Antibody replacements against a MarR family transcriptional regulator

The target is a MarR family transcriptional regulator from Martelella: MSAAAVTLFDKPAVAAPRSALTAAQREALRHVHTYRRHRNTLTGGWYLGPKFFKRATIAALVREGLVRREKNTIAGKDYRLELTMAGIMALEKLEKPDAR

The starting antibody Fv, numbered sequentially along its heavy (H:) and light (L:) chains, is: VH: QVQLQQSGTELMRPGASVKISCKAFGYTLTGYPMNWMKQRPGQGLDWIGYIIFEDGYTTNNRKFKGKATLTVDRSSSTAYMELSSLTSEDSAVYYCARGRLVLRHLDYWGQGTLVTVSA VL: DIVLTQSPTYLAVSLGQRATISCRASESLNEIQMIFMHWYQQKPGQPPKLLIYRASVLHSGIPARFSGSGSRTDFTLTINPVETDDVATYYCQQGKKYSITFGSGTKLEIK

Here is the predicted structure of the unmutated complex.
């Protein structure tokens, strides 16, 4: 585990995403991973599957290091969103526990 | 207790369509994609696709495009799969299973629905 | 699609001995400490049942004689000791991509 990865574990958005992220940010994080189809709009917002997320919501996830933009080489020149390692960890904490 | 209860055995003729159901119990549906699998006798498991209860959004295996249509009825917590233009190749047991979001494993499965297509 | 190759296809093991089942993925299933490999047991006439997720974590209610190991492309399910209740077909499954896939299965029998 790199020193950068250990630092990311300590960040509030990774350690306690329910309290550190807004509802819109948590939903967007889930949608990046859940839905195959992503579409960036001219205003910088994103459709992640059927739902639109504002530029500010996505920018916050990028700033927190949970999401990154990647070029989609198979489907052409559009960028796609992917969860980072930290994003996957944060999402795992947001996932409902297997309580039963 | 998480449970997935599927509809019963279907005996069908070629060219017909069949709709099978998977009713979910004991958990909040949000955040758990419902997956569908096909298993022919003595063979392995083929993933058909998943559907999101919240909005009905689907992602299907390309192999089953045009064959399988996934829908949900949120009010009854029931997922449906419709198989169209049945042939003998569609004779199989079909399973629904609850998907976990992050690692995409399938932690609870329905009991299966046998579909038999005979001339 | 990620192809999962299981071996052996058929496995006969004496009661009380160790059974070892392999699954090889056509590409890495790792994202550092997150491993997208899972194992299922399917007894005749029953649906599959989750045994192990994330390569090595036992699902709730699964006996400790089941264990999993491996990383990247090579994974192993171990049953030790084998009991009569373990007669079943075992499947590996990857969740790395949206299009999940299963191995072809390994049928375990008692000698």

All structures and effects on binding here are computed predictions, not measurements.

Q: Is binding predicted to be tighter or looser after H:V102Y?

A: Much looser. In the starting design, H:Val102 of CDR-H3 packs against the target's Leu91, Glu92 and Glu95, while its backbone hydrogen-bonds to His33 (residues without a prefix are the target's). The tyrosine mutant has no reliable bound pose. A space that suits a small branched side chain may be too cramped for a phenol ring. The starting design remains the baseline.

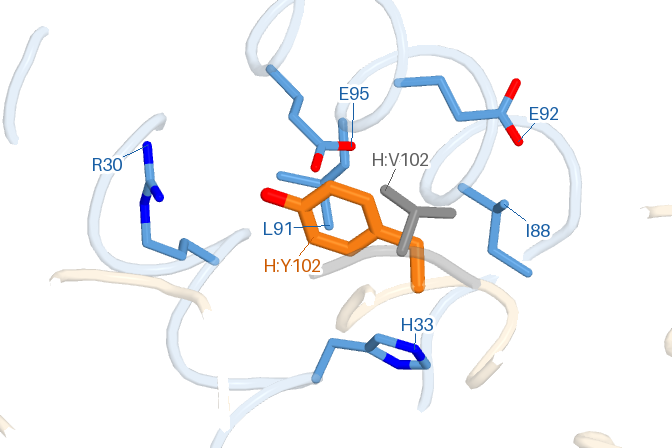
H:V102Y near His33, Leu91, Glu92 and Glu95, with the old side chain gray, the new one orange and the target's residues blue. These views use one predicted model apiece and draw its polar contacts as dashes; the discussion ignores those that don't recur across predictions.

Q: Would H:Y57L be expected to strengthen the antibody's grip on the target?

A: No, the predicted grip weakens sharply. H:Tyr57 in CDR-H2 lies against Tyr35, Gly49 and Pro50, all in target loops. Aromatic rings pack well on proline and on the exposed backbone of glycine. Leucine is hydrophobic but offers no flat face, which may be why this mutant cannot be placed with confidence. Tyrosine stays.

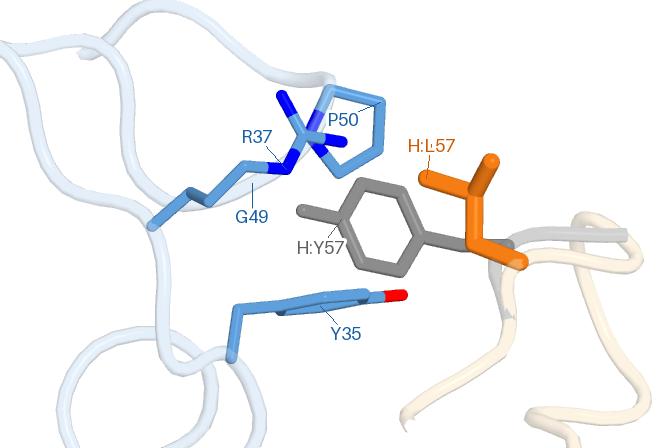
H:Y57L beside Tyr35, Gly49 and Pro50.

Q: Would H:L101F likely compromise the hold on the target?

A: Yes, it is predicted to do so severely. H:Leu101 in CDR-H3 rests on Arg30 and Thr34 of a target helix, and its backbone hydrogen-bonds to His33 and Glu95. With phenylalanine, no dependable complex emerges. The larger, stiffer ring could push that backbone away from its partners, so leucine is retained.

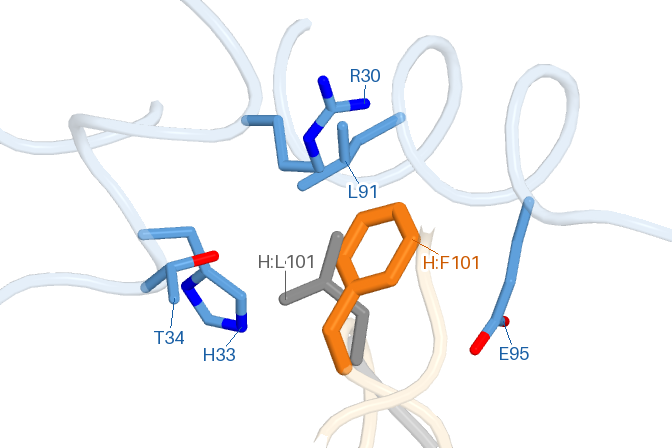
H:L101F among Arg30, His33, Thr34 and Glu95.

Q: Which label fits the predicted effect of H:I52H: beneficial, detrimental or neutral?

A: Detrimental. H:Ile52 in CDR-H2 gives Thr34 and Tyr35 a nonpolar surface to pack on, and the histidine mutant's pose is uncertain. Burying a polar ring there without a hydrogen-bond partner is a plausible cost. The baseline is unchanged.

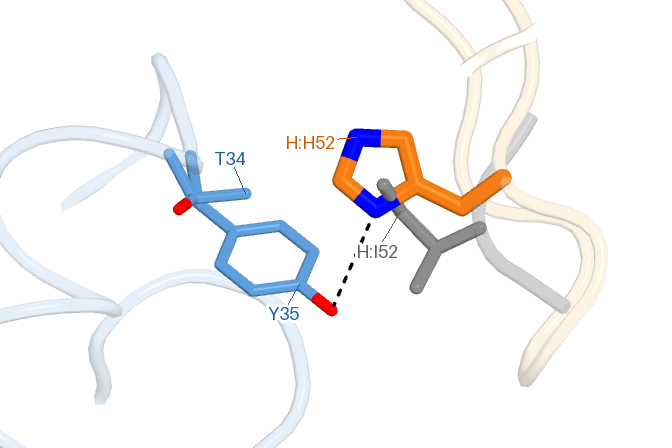
H:I52H next to Thr34 and Tyr35.

Q: Tighter or looser predicted binding after L:Y98H?

A: Tighter. L:Tyr98 in CDR-L3 packs on Tyr35, Arg36 and Arg80 and hydrogen-bonds to Arg80 and the Val32 backbone. Histidine gives up Arg80 and Val32, keeps the packing on Tyr35 and Arg36, and bonds to the His33 backbone instead. Next door, L:Ser99 gains a hydrogen bond to Arg36. The smaller ring may let the loop settle more comfortably. This mutant becomes the baseline.

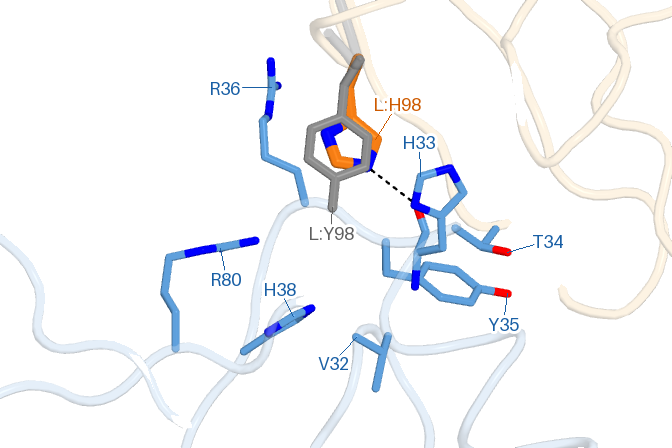
L:Y98H with Val32, His33, Tyr35, Arg36 and Arg80.

Q: Would H:R104S strengthen the modelled grip?

A: No, it weakens it greatly. H:Arg104 in CDR-H3 lies along His33 and hydrogen-bonds to that residue's backbone. Serine can form hydrogen bonds too, but is probably far too short to do either job, and the mutant finds no convincing position on the target. Arginine stays.

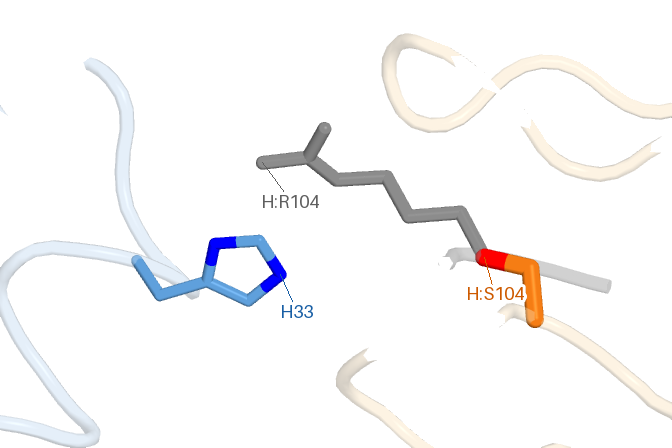
H:R104S beside His33.

Q: Is H:Y57I likely to compromise the antibody's hold?

A: Yes, the computed hold is much poorer. Isoleucine still touches Tyr35 and Pro50 but loses tyrosine's contact with Gly49. On the other chain, L:His98 picks up packing on Thr34 and loses its bond to the His33 backbone. A branched side chain seems to cover this patch poorly, with effects that spread across the interface. The replacement is dropped.

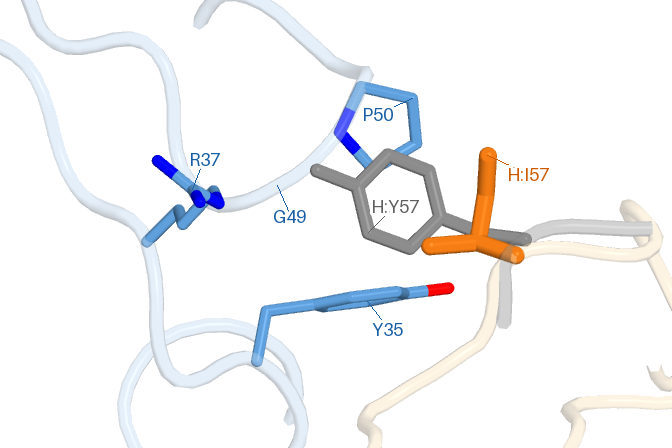
H:Y57I against Tyr35, Gly49 and Pro50.

Q: Choose one label for H:Y32R as modelled: beneficial, detrimental or neutral.

A: Neutral. In the baseline, H:Tyr32 of CDR-H1 only grazes Pro97. Arginine hydrogen-bonds to the backbones of Lys96 and Pro97; elsewhere, H:Tyr57 gains packing and a hydrogen bond with Arg37, and L:Met34 meets Met85. The added contacts bring no clear benefit, perhaps because bonds near the target's chain end merely replace bonds to water. The baseline keeps tyrosine.

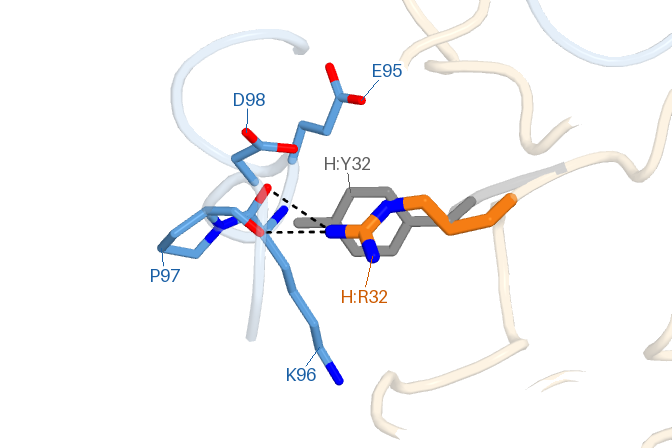
H:Y32R near Lys96 and Pro97.

Q: With L:His98 now in place, is predicted binding tighter or looser after H:V102Y?

A: Far looser, as before. Valine still nestles against Leu91, Glu92 and Glu95 with its backbone bonded to His33, and tyrosine again leaves the pose unresolved. The light-chain replacement does not appear to make room for a ring here, so valine remains.

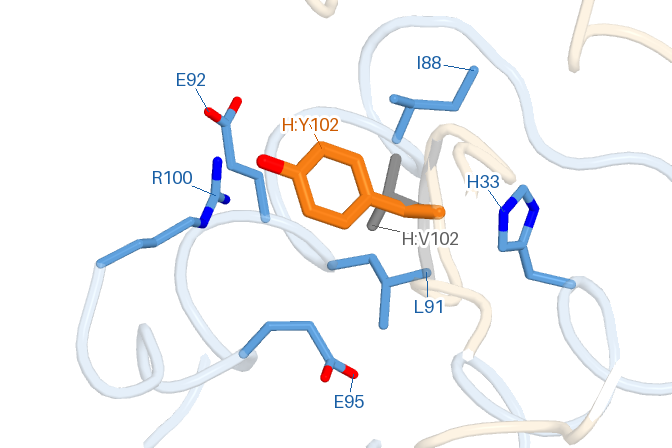
H:V102Y among His33, Leu91, Glu92 and Glu95.

Q: Would H:Y57Q be expected to strengthen the grip?

A: No, a large loss is predicted. Like isoleucine, glutamine keeps Tyr35 and Pro50 and lets go of Gly49, while L:His98 again trades its His33 backbone bond for packing on Thr34. A polar and a nonpolar side chain give the same pattern, which points to the missing ring more than to polarity. The baseline stands.

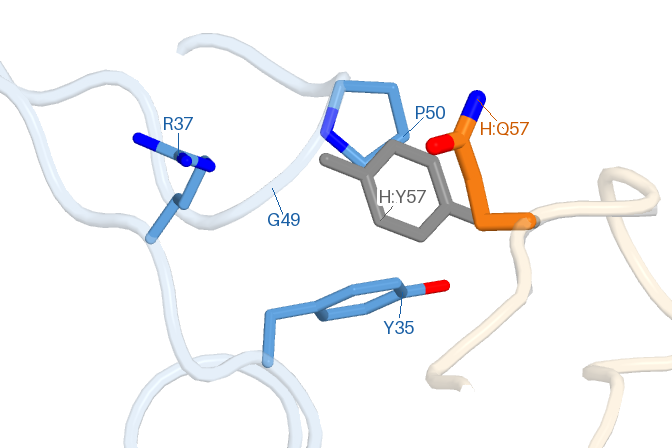
H:Y57Q alongside Tyr35, Gly49 and Pro50.

Q: Would L:R54I likely compromise the hold?

A: Yes, and badly, in the prediction. L:Arg54 in CDR-L2 makes only glancing contact with Glu92, yet the isoleucine mutant has no trustworthy pose. So light a contact hardly explains the loss, although removing a positive charge near a glutamate could contribute, since electrostatic attraction acts at a distance. Arginine is kept.

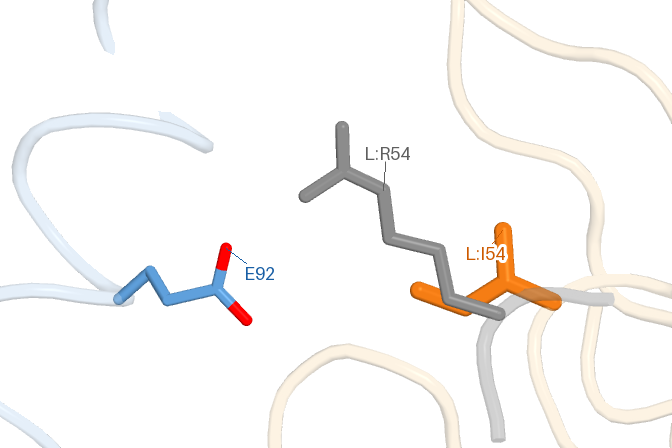
L:R54I near Glu92.

Q: Is the computed effect of H:R104G beneficial, detrimental or neutral?

A: Strongly detrimental. Glycine removes the whole side chain that packs on His33 and bonds to its backbone, and may also make CDR-H3 floppier. As with serine, no well-defined complex results, and the replacement is not carried forward.

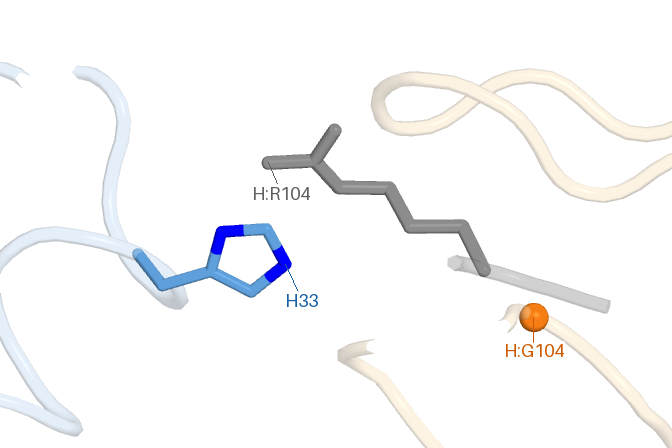
H:R104G next to His33.

Q: Tighter or looser binding in the model after L:H98E?

A: Much looser. L:His98 bonds to the His33 backbone and packs on Tyr35 and Arg36. Glutamate might look like a partner for Arg36, but the mutant cannot be positioned reliably. Unlike histidine or tyrosine, it has no ring to pack with and, when charged, no hydrogen to donate to a backbone carbonyl. Either lack could matter. Histidine stays.

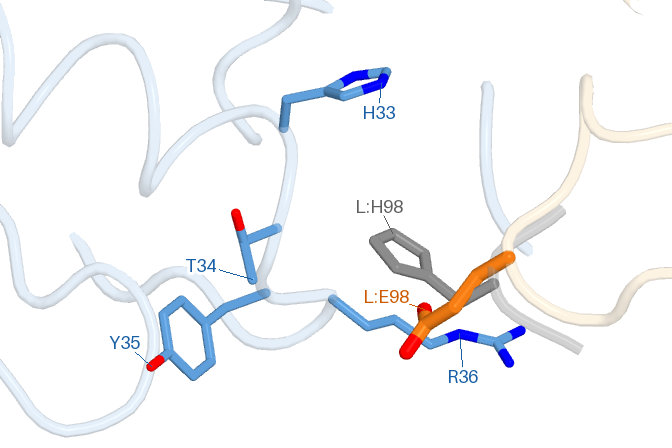
L:H98E with His33, Tyr35 and Arg36.

Q: Would H:Y57L strengthen the predicted grip on the baseline that carries L:His98?

A: No, it weakens it markedly here too. Tyrosine's packing on Tyr35, Gly49 and Pro50 gives way to an uncertain pose. The same result on both backgrounds suggests that leucine itself is a poor match for this surface, and the baseline does not change.

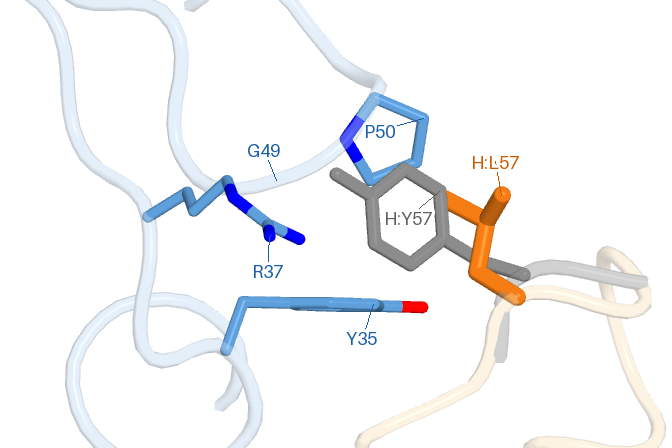
H:Y57L near Tyr35, Gly49 and Pro50.

Q: Is H:R104Q likely to compromise the hold on the target?

A: Yes, the expected hold is far weaker. Glutamine is longer than serine and can donate hydrogen bonds, but it too yields no credible pose in place of arginine's contacts with His33. The position seems to need arginine's reach, its flat guanidinium group or its charge; these mutants do not separate the three. Arginine remains.

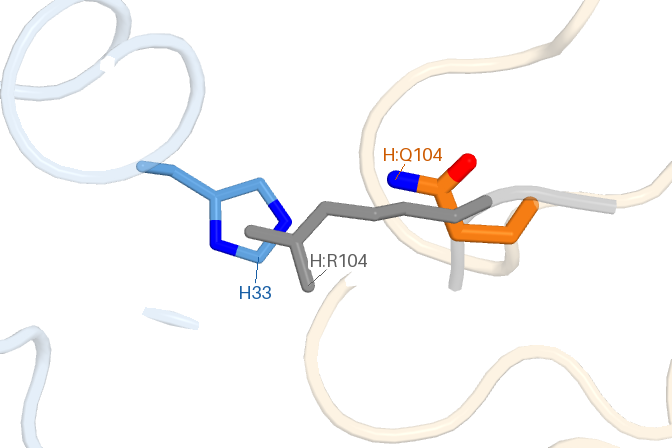
H:R104Q facing His33.

Q: Pick a label for the prediction on H:Y57N: beneficial, detrimental or neutral.

A: Detrimental. Asparagine touches only Pro50, losing Tyr35 and Gly49, while L:Gln33 gains packing on Met85. It is probably too small to span the patch. The setback is milder than with leucine, isoleucine or glutamine, a difference the contacts do not explain. Tyrosine is retained.

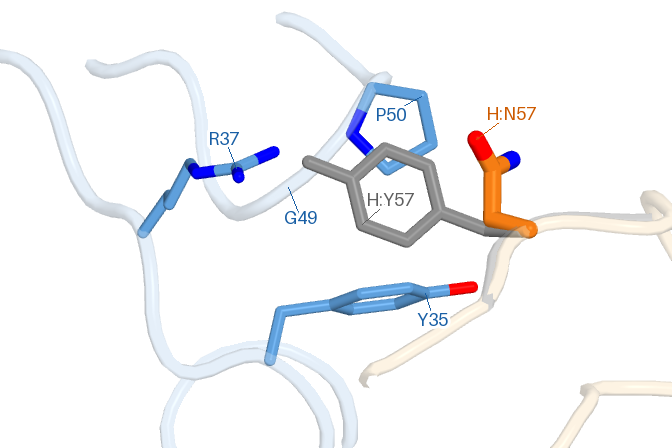
H:Y57N with Tyr35, Gly49 and Pro50.

Q: Is binding expected to be tighter or looser after L:I35L?

A: Tighter. Neither isoleucine nor leucine at this CDR-L1 position makes lasting contact with the target, but the neighboring L:Met34 gains packing on Met89 in a target helix. The effect is presumably indirect: moving the side chain's branch point may adjust how the loop sits. This mutant, which also carries L:Y98H, is the new baseline.

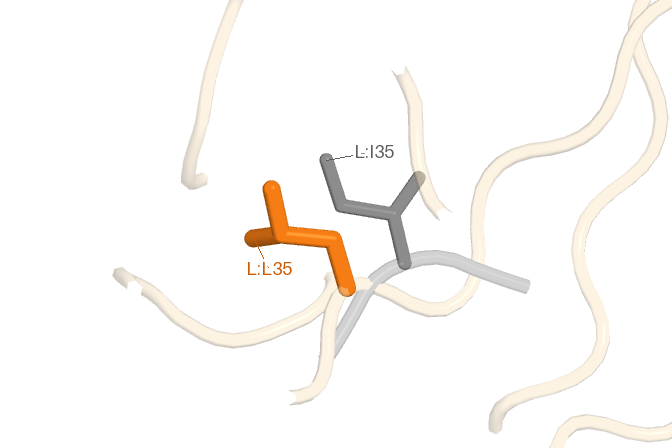
L:I35L, with no target residue close enough to be drawn.

Q: Would H:Y57W be expected to strengthen the antibody's grip?

A: Yes, it strengthens predicted binding. Tryptophan preserves tyrosine's packing on Tyr35, Gly49 and Pro50 and extends it to Arg37. Its broader ring system probably covers these loops more fully, which fits the losses seen with every nonaromatic replacement tried here. It joins the baseline.

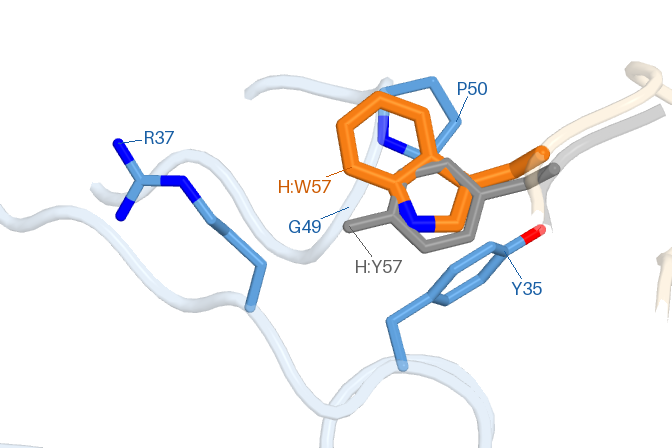
H:Y57W with Tyr35, Arg37, Gly49 and Pro50.

The best design overall combines L:Y98H, L:I35L and H:Y57W. It has a confidently modelled interface and is predicted to bind far better than the start: VH: QVQLQQSGTELMRPGASVKISCKAFGYTLTGYPMNWMKQRPGQGLDWIGYIIFEDGWTTNNRKFKGKATLTVDRSSSTAYMELSSLTSEDSAVYYCARGRLVLRHLDYWGQGTLVTVSA VL: DIVLTQSPTYLAVSLGQRATISCRASESLNEIQMLFMHWYQQKPGQPPKLLIYRASVLHSGIPARFSGSGSRTDFTLTINPVETDDVATYYCQQGKKHSITFGSGTKLEIK

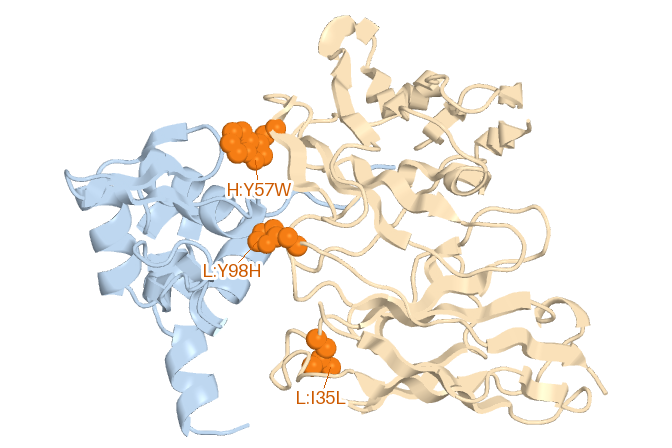
The whole final complex, with the target pale blue, the antibody pale orange and the side chains that differ from the start as orange spheres.

Against this target, the predictions favor a close fit around His33 through Arg37. CDR-H3 carries much of it, with leucine at H:101, compact valine at H:102 and arginine at H:104 all engaging His33. From the light chain, a ring that can donate a hydrogen bond suits L:98, histidine more than tyrosine. In CDR-H2, nonpolar isoleucine is preferred to histidine at H:52, and a broad aromatic at H:57, best of all tryptophan, covers Tyr35, Arg37, Gly49 and Pro50.

Around that core, the final model pairs positive side chains with the target's acidic ones: L:Arg54 forms a salt bridge with Glu92, and H:Arg100, which was not varied, does so with Glu95 and Asp98. CDR-L1 lays nonpolar side chains on Met85 and Ile88, and does better with leucine at L:35, just off the interface.

The predictions argue against bulky rings at H:101 and H:102, nonaromatic residues at H:57, shorter uncharged residues at H:104, glutamate at L:98 and isoleucine at L:54. They also suggest that extra contacts alone are not enough, since new hydrogen bonds from H:32 to Lys96 and Pro97 leave the result about the same.